# Mutating a minibinder against a Salinisphaera LEA type 2 protein

The target is an LEA type 2 family protein, or possibly one domain of it, from an unclassified Salinisphaera. All structures here are computed, and every statement about binding comes from a prediction, not a measurement.

Target sequence: MKRSSRWARGLAWMSLVALVSGCAALRTYQAEAPGVRVANIALAKFSFTEQVLDVTLDVSNPNGYALAIDGIDYELLVQGEALADGATSEGFTLPANGSSQVQISVAGDLLDGMSRYREWQKQGGGAVDYVLAGALRVAGVPVSLPFSYADSVSLSPP

Starting binder, 65 residues: SKYRVPIYGDENPLVYEFRRGDEILERLRIYKNYVEFEGKTYDIRDEKGKKAAEKAIEEFIKENQ

Modelled complex:
């Protein structure tokens, strides 16, 4: 434990204060989470063991400054159970107080996941609930902004 | 309006609607043992029926991209 570092404690203190007080990272840490909404879903690929959905997201930025996003991590949950997940590393910019559209791919055996709940719904259950959830990775800083989009689907025909 | 439509005696299908704007172009109805698509029925207990349904659906997707 010798020469342990009176200078190391002082140095760490000053570095911590400087990082907290002085940069664009503070603005990003204070960012309000973007709103995410599903604008479109297109079936891009179909087999009975795997389906790929191209999902177009409307992403709105409530902040008065632009956000540079360098990727999205996402998962699809049905009745709270994760059925698919993915990530994109294609970057985009959310304009200040504006919106952007971005496309993600959701792949998996979605029919099997959904069919487990179909009989339950016929026996007096409600609609099947699903959530598209994840985080937007902010470029250049270790910050991710969470999002969640929830909806319900009924298996009964009109 | 008092009639329900119990098509083919099955339970409710999983229904996917292919749309362009508000216009519905086609419906894919997936039952436990068969699929209805483009006015045809495919027996999906059978691998031949599964492959035929998959082909029809993929062709539709290609033509309507």
């Amino acid at each position: 434990m010798k020469r342990s570092s009176r200078w190391a404690r002082g140095l760490a203190w000053m570095s911590l204060v400087a990082l907290v007080s002085g940069c664009a990272a503070l603005r990003t840490y204070q960012a309000e989470a973007p709103g995410v909404r599903v604008a479109n879903i297109a079936l891009a690929k179909f087999s009975f063991t795997e389906q790929v959905l191209d999902v177009t997201l409307d992403v709105s930025n409530p902040n008065g400054y632009a956000l540079a996003i360098d990727g999205i991590d996402y998962e699809l949950l049905v009745q709270g159970e994760a059925l698919a997940d993915g990530a994109t590393s294609e970057g985009f910019t959310l304009p200040a107080n504006g919106s952007s559209q971005v496309q993600i791919s959701v792949a998996g055996d979605l029919l099997d996941g959904m069919s487990r709940y179909r009989e339950w719904q016929k026996q007096g259950g409600g609609a099947v609930d699903y959530v598209l959830a994840g985080a937007l990775r902010v470029a250049g800083v270790p910050v991710s902004l969470p999002f969640s989009y929830a909806d319900s689907v009924s298996l009964s025909p009109p | 309006s008092k009639y329900r439509v119990p098509i083919y005696g099955d339970e409710n299908p999983l229904v996917y609607e292919f749309r362009r704007g508000d216009e519905i172009l086609e419906r894919l109805r997936i039952y436990k043992n068969y699929v209805e698509f483009e006015g045809k029925t495919y027996d999906i207990r059978d691998e031949k029926g599964k492959k035929a349904a998959e082909k029809a659906i993929e062709e539709f997707i290609k033509e309507n991209q």

The binder is a small sheet followed by a helix. Its Val35, Ile44, Lys50, Ala53 and Glu54 gather around target Phe48, while Leu28, Ile30 and Ile57 cover target Phe46. Binder Tyr16 and Phe18 rest on target Leu43, and binder Asn12 and Leu14 reach target Leu155. Each round mutates the current lead, the best design so far, and is compared with it.

## The loop at position 12 and the binder helix

Round 1 examines Asn12→Met. Predicted binding is essentially unaffected. The loop asparagine lies against target Leu155 and Ser156. Methionine keeps Leu155, exchanges Ser156 for Gln121 and makes a backbone hydrogen bond to target Arg118. The trade appears even, and the lead stays.

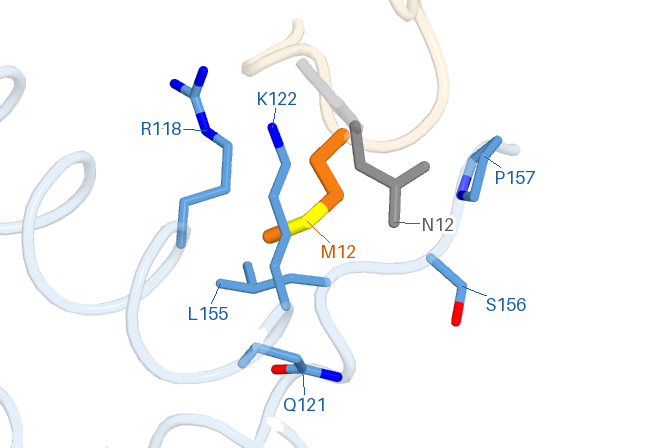
Asn12→Met near target Arg118, Gln121, Leu155 and Ser156, with the old side chain gray, the new one orange and target residues blue. Only one of the repeated predictions is pictured each time, with dashes for its possible hydrogen bonds; some don't hold up in repeat predictions, and the text doesn't count them.

In round 2, Glu54→Asp seems strongly unfavorable to predicted binding. The helix glutamate touches target Phe46, Ser47 and Phe48 and hydrogen-bonds to the Phe48 backbone. The variant cannot be placed reliably. Aspartate keeps the charge but is one carbon shorter, so it probably lacks the reach.

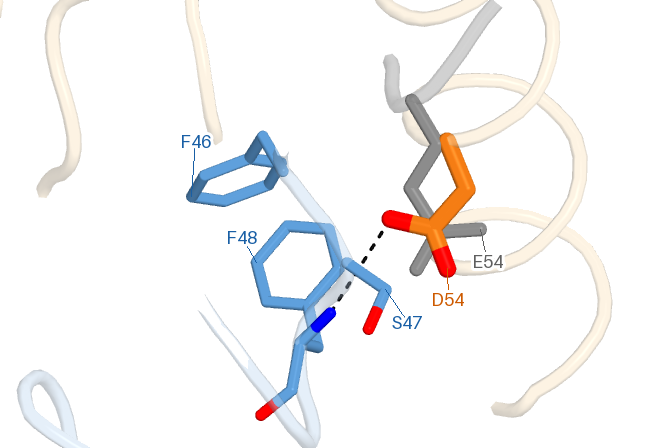
Glu54→Asp beside target Phe46, Ser47 and Phe48.

Round 3 tests Glu58→Phe. The predicted verdict is destabilizing for binding. This helix glutamate hydrogen-bonds to the backbone of target Phe46, which a phenyl ring cannot do. With no dependable model of the variant complex, though, the cause remains open.

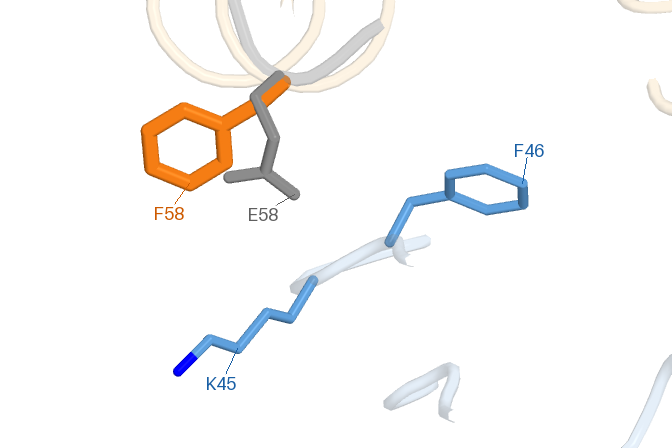
Glu58→Phe, laid onto the earlier pose, near target Lys45 and Phe46.

## The face of the binder sheet

Round 4 examines Tyr16→His with Glu58→Tyr. Predicted binding is greatly enhanced, and this becomes the current lead. On the second strand, histidine keeps tyrosine's contact with target Leu43 and adds Ala42. Tyr58 makes no lasting contact, so the bond from Glu58 is evidently dispensable here. Binder Asn12 and Pro13 gain backbone hydrogen bonds to target Ser156, and binder Val15 pairs with the target Leu155 backbone. These may explain the gain, but neither mutation can be credited alone.

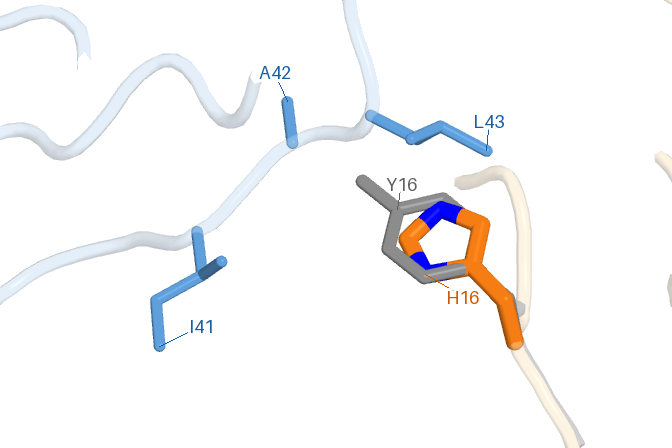
Tyr16→His near target Ile41, Ala42 and Leu43.

In round 5, Arg4→Gln seems inconsequential for predicted binding. Neither side chain engages the target consistently from this first-strand position. Binder Asn12 loses its hold on target Ser156 at no clear cost, and the lead keeps Arg4.

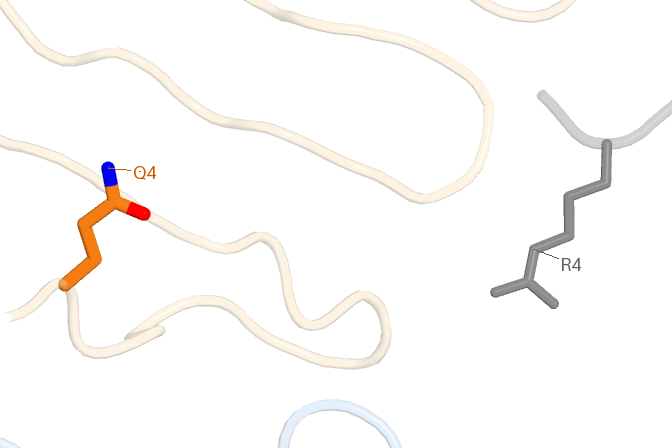
Arg4→Gln, with the old binder laid onto the new pose and no target residue close enough to draw.

Round 6 combines Leu14→Ser, Phe18→Ala, Leu28→Trp and Lys50→Ile. The predicted verdict is strongly destabilizing, and no reliable complex emerges. In the lead, Leu14 meets target Arg118 and Leu155, while the other positions meet target Leu43, Phe46 and Phe48, respectively. Serine and alanine remove nonpolar surface and tryptophan may crowd Phe46, but the effects cannot be separated.

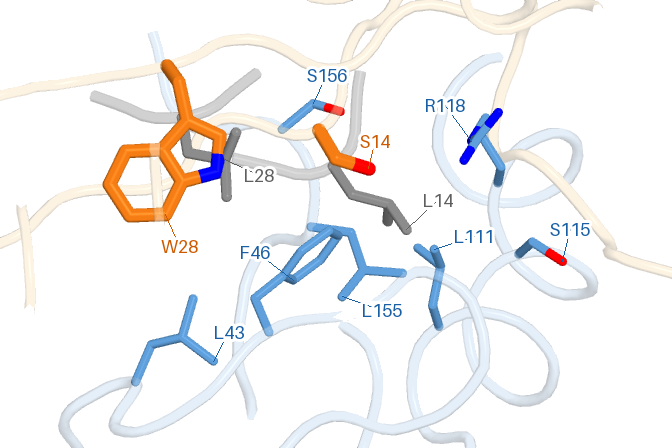
Leu14→Ser and Leu28→Trp, laid onto the earlier pose, near target Phe46, Arg118 and Leu155.

Round 7 examines Pro6→Phe, Gly9→Leu, Glu11→Gly and Ile30→Val. Predicted binding is enhanced, and all four pass into the new lead. Where Gly9 had no lasting contact, leucine lies along the target helix at Met114, Tyr117, Arg118 and Gln121. Val30 preserves isoleucine's contacts with target Phe46 and Leu111. Position 6 stays unengaged, and position 11 only grazes the target before and after.

The binder also shifts. Its Asn12 and Pro13 release target Ser156, while its Tyr3 settles against target Ala42 and hydrogen-bonds with Asn40 and Leu43. Leu9's new nonpolar contact is a plausible contributor, though it is not tested alone.

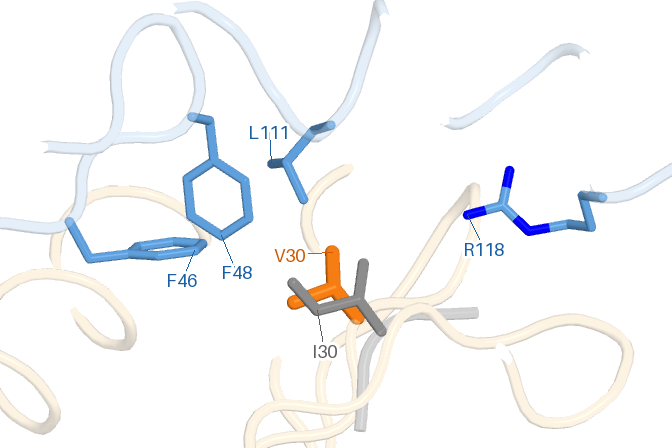
Ile30→Val near target Phe46, Phe48 and Leu111.

## The first strand and its neighbors

In round 8, Arg4→Leu with Ile57→His seems strongly unfavorable to predicted binding. Arg4 now rests against target Asn40, and helix residue Ile57 against target Phe46. The variant has no trustworthy placement. Polar histidine may cover that ring poorly, but Arg4 could also matter in the shifted lead.

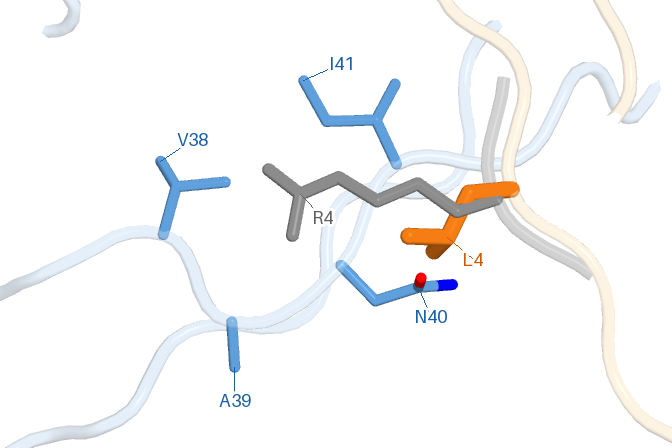
Arg4→Leu, laid onto the earlier pose, near target Ala39, Asn40 and Ile41.

Round 9 combines Lys2→Arg, Tyr8→His, Phe18→Leu and Ile44→Glu. The predicted verdict is strongly destabilizing, with the binder's position unresolved. In the lead, Lys2 skims target Asn40, Tyr8 lies on target Pro157 and Pro158, Phe18 meets target Leu43, and Ile44 flanks target Phe48. A charge beside Phe48 is one suspect, and the smaller side chains at 8 and 18 are others.

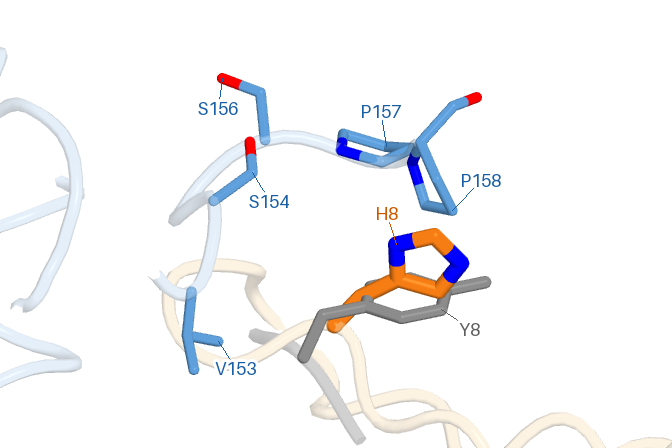
Tyr8→His, laid onto the earlier pose, near target Ser156, Pro157 and Pro158.

Round 10 examines Ile7→Ala, Gly11→Ala, Asn12→Asp and Ile44→Met. Predicted binding is greatly diminished, and no convincing complex forms. In the lead, Ile7 reaches target Leu53, Gly11 brushes the target helix, Asn12 hydrogen-bonds with target Arg118 and Lys122, and Ile44 touches target Phe48. Alanine is probably too short for Leu53, although the loop mutations may contribute.

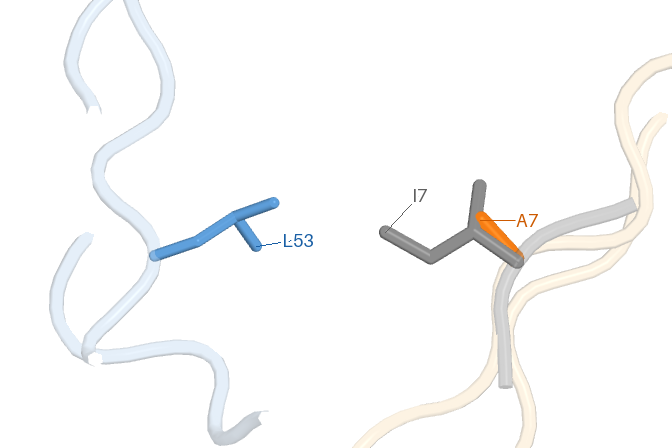
Ile7→Ala, laid onto the earlier pose, near target Leu53.

In round 11, Ile7→Val, Leu14→Tyr, Phe18→Val and Leu28→Phe together seem strongly unfavorable to predicted binding. The modelled placement is unreliable. Valine shortens the side chains facing target Leu53 and Leu43, while rings replace the leucines facing target Leu111 and Met114 (position 14) and Phe46 (position 28). All remain largely nonpolar, which suggests that shape matters too.

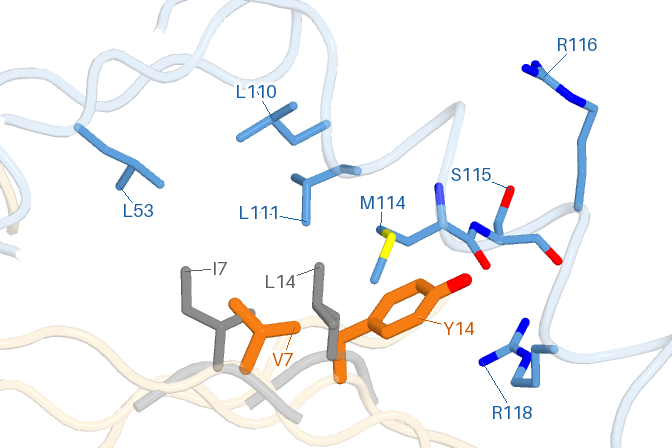
Leu14→Tyr and Ile7→Val near target Leu53, Leu111 and Met114.

Round 12 tests Ile7→Ser alone. The predicted verdict is strongly destabilizing. Serine loses target Leu53 and only skims Ser154 and Leu155. Binder Leu9 gains a backbone pairing with Leu155 but leaves target Met114, binder Val5 leaves target Ile41, and binder Asn12 loses its bond to target Lys122. Isoleucine's nonpolar bulk apparently helps seat the whole strand.

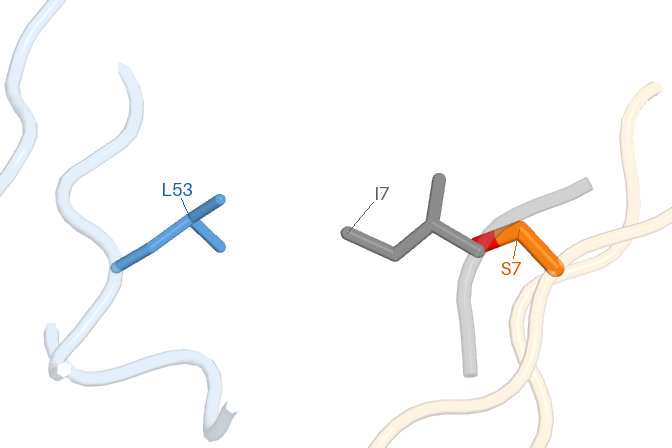
Ile7→Ser near target Leu53.

## The target strand from Leu43 to Phe48

Round 13 examines Leu28→Arg with Glu54→Asp. Predicted binding is diminished, and the binder sits differently. Leu28 had covered target Phe46, whereas arginine hydrogen-bonds to the backbone of target Ser144, outside the lead's site. Asp54 retains none of glutamate's contacts with target Ser47 and Phe48, consistent with the short reach inferred in round 2.

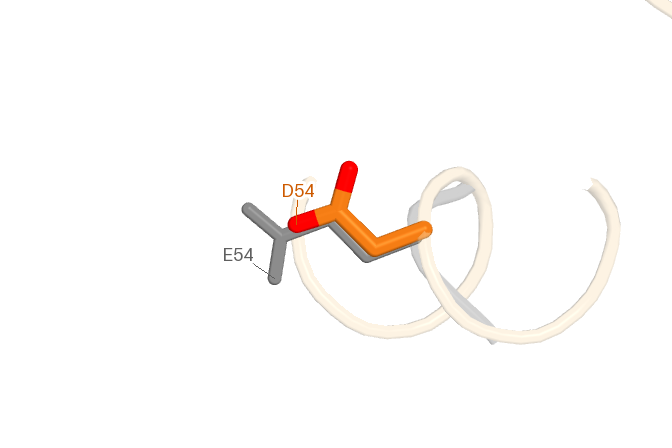
Glu54→Asp, with the old binder laid onto the new pose and no target residue near enough to show.

In round 14, Arg4→Lys, Leu14→Ile, Glu54→Tyr and Ile61→Val seem strongly unfavorable to predicted binding, leaving no credible pose. Three are conservative swaps, facing target Asn40 (position 4), Leu111 and Met114 (position 14), and Leu43 and Ala44 (position 61). Tyr54 is the most drastic, removing the carboxylate that bonds to the target Phe48 backbone, but it is not isolated here.

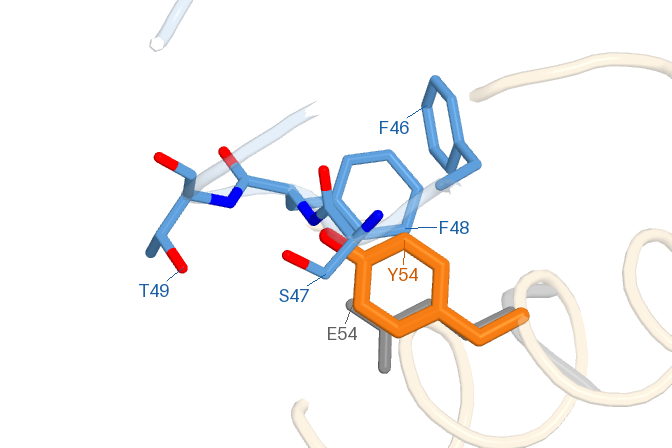
Glu54→Tyr, laid onto the earlier pose, near target Phe46, Ser47 and Phe48.

Round 15 pairs Asp10→Tyr with Ile61→Leu. The predicted verdict is strongly destabilizing. Loop residue Asp10 only brushes target Gln121, while tyrosine lies against target Leu155 and Ser156. On the helix, Leu61 keeps target Leu43 but loses Ala44. Binder Asn12, Leu14 and Val30 also lose target Lys122, Leu111 and Phe46, respectively. The added contact seems to come at the expense of the wider fit.

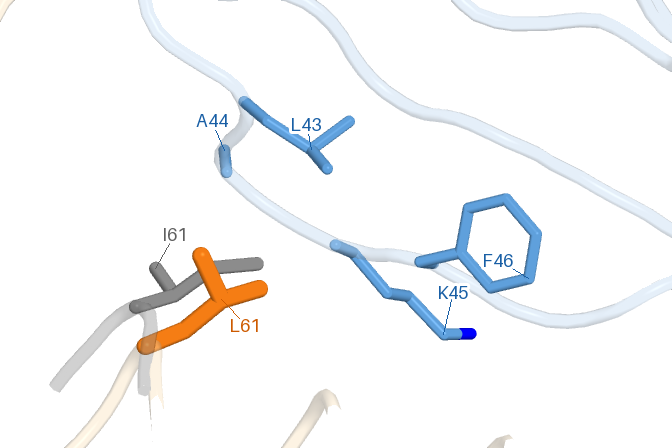
Ile61→Leu near target Leu43, Ala44 and Phe46.

Round 16 examines Glu54→Tyr by itself. Predicted binding is greatly diminished, with no reliable placement, so this mutation could suffice to explain round 14. Since both shorter aspartate and bulkier tyrosine fare poorly, the site beside target Ser47 and Phe48 seems to need a slim hydrogen-bond acceptor of glutamate's length.

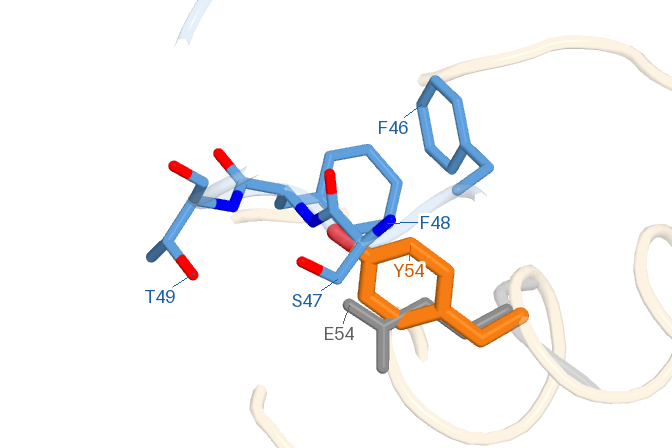
Glu54→Tyr as a single mutation, laid onto the earlier pose, beside target Ser47, Phe48 and Thr49.

## Between the target's helix and strands

In round 17, Ile7→Leu with Leu9→Glu seems strongly unfavorable to predicted binding. The binder shifts, and position 7 exchanges target Leu53 for Met114, Leu155 and a backbone pairing with Ser154. Glu9 gives up leucine's broad contact with the target helix and only grazes Gln121 and Lys122. Binder Tyr3 and His16 gain contacts, but binder Val5 loses its backbone pairing with target Ile41. A charge probably suits Leu9's largely nonpolar site poorly, though either mutation could drive the shift.

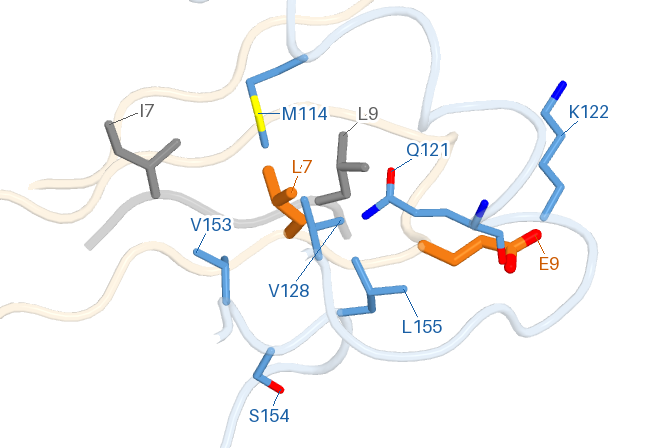
Leu9→Glu and Ile7→Leu, with the old binder laid onto the new pose, near target Met114, Gln121, Lys122 and Leu155.

Round 18 tests Gln65→Phe. The predicted verdict is destabilizing. The terminal glutamine just reaches target Ala44, and phenylalanine finds no lasting partner. So small a change in contacts does not explain the decline.

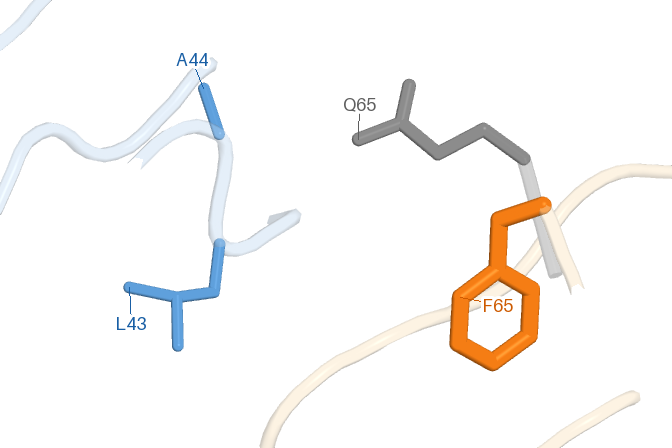
Gln65→Phe near target Leu43 and Ala44.

Round 19 examines His16→Phe. Predicted binding is enhanced, making this the new lead. Histidine only skims target Leu43, Phe46 and Leu111, whereas phenylalanine fits against them and reaches Gln51. A slightly larger, nonpolar ring probably fills this hydrophobic patch better. Binder Arg4 also gains a hydrogen bond to the target Ser154 backbone, and binder Phe6 gains contact with target Leu155 and Ser156.

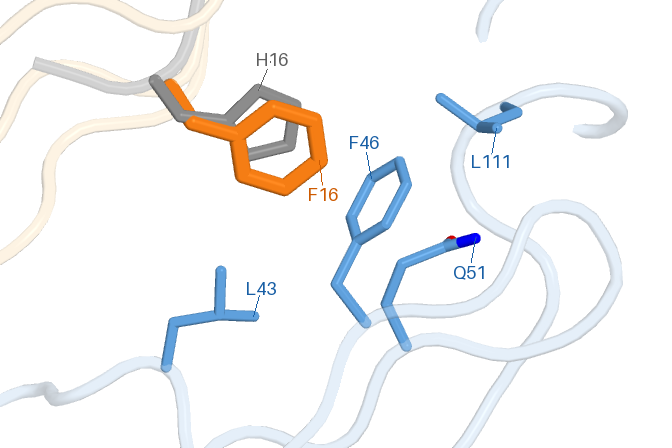
His16→Phe among target Leu43, Phe46, Gln51 and Leu111.

## The resulting interface

The round 19 design is the best overall, with a confidently modelled interface and far better predicted binding than the start. It carries Pro6→Phe, Gly9→Leu, Glu11→Gly, Tyr16→Phe, Ile30→Val and Glu58→Tyr.

Final binder: SKYRVFIYLDGNPLVFEFRRGDEILERLRVYKNYVEFEGKTYDIRDEKGKKAAEKAIYEFIKENQ

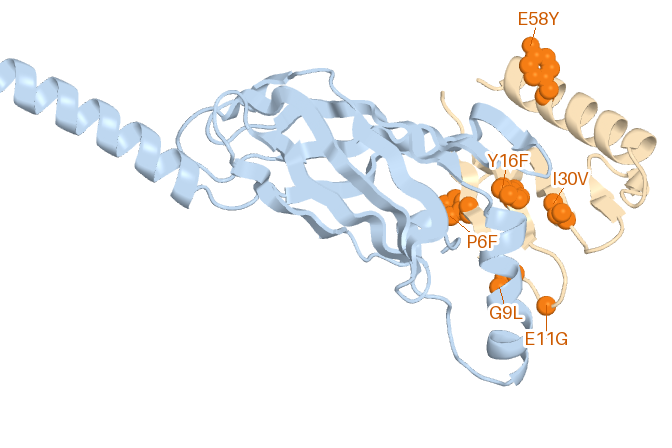
The final complex, with the target pale blue, the binder pale orange and side chains that differ from the start as orange spheres.

The predictions favor a binder whose first strand hydrogen-bonds along the target, with Val5 paired to target Ile41 and Ile7 to target Leu155. They also favor closely fitted nonpolar side chains: Ile7 against target Leu53, Leu9 and Leu14 against the target's Met114 region, and Phe16 among target Leu43, Phe46 and Leu111. Binder Leu28, Val30 and Ile57 cover target Phe46, while Val35 and Ile44 flank target Phe48, where binder Glu54 supplies a backbone hydrogen bond.

Single mutations give the firmest guidance: keep glutamate at 54, avoid a small polar residue at 7, prefer phenylalanine to histidine at 16, and avoid phenylalanine at the terminus. Combined mutations suggest, less certainly, avoiding charges at 9, 28 and 44, and resizing the side chains at 14, 18 and 28 only with caution.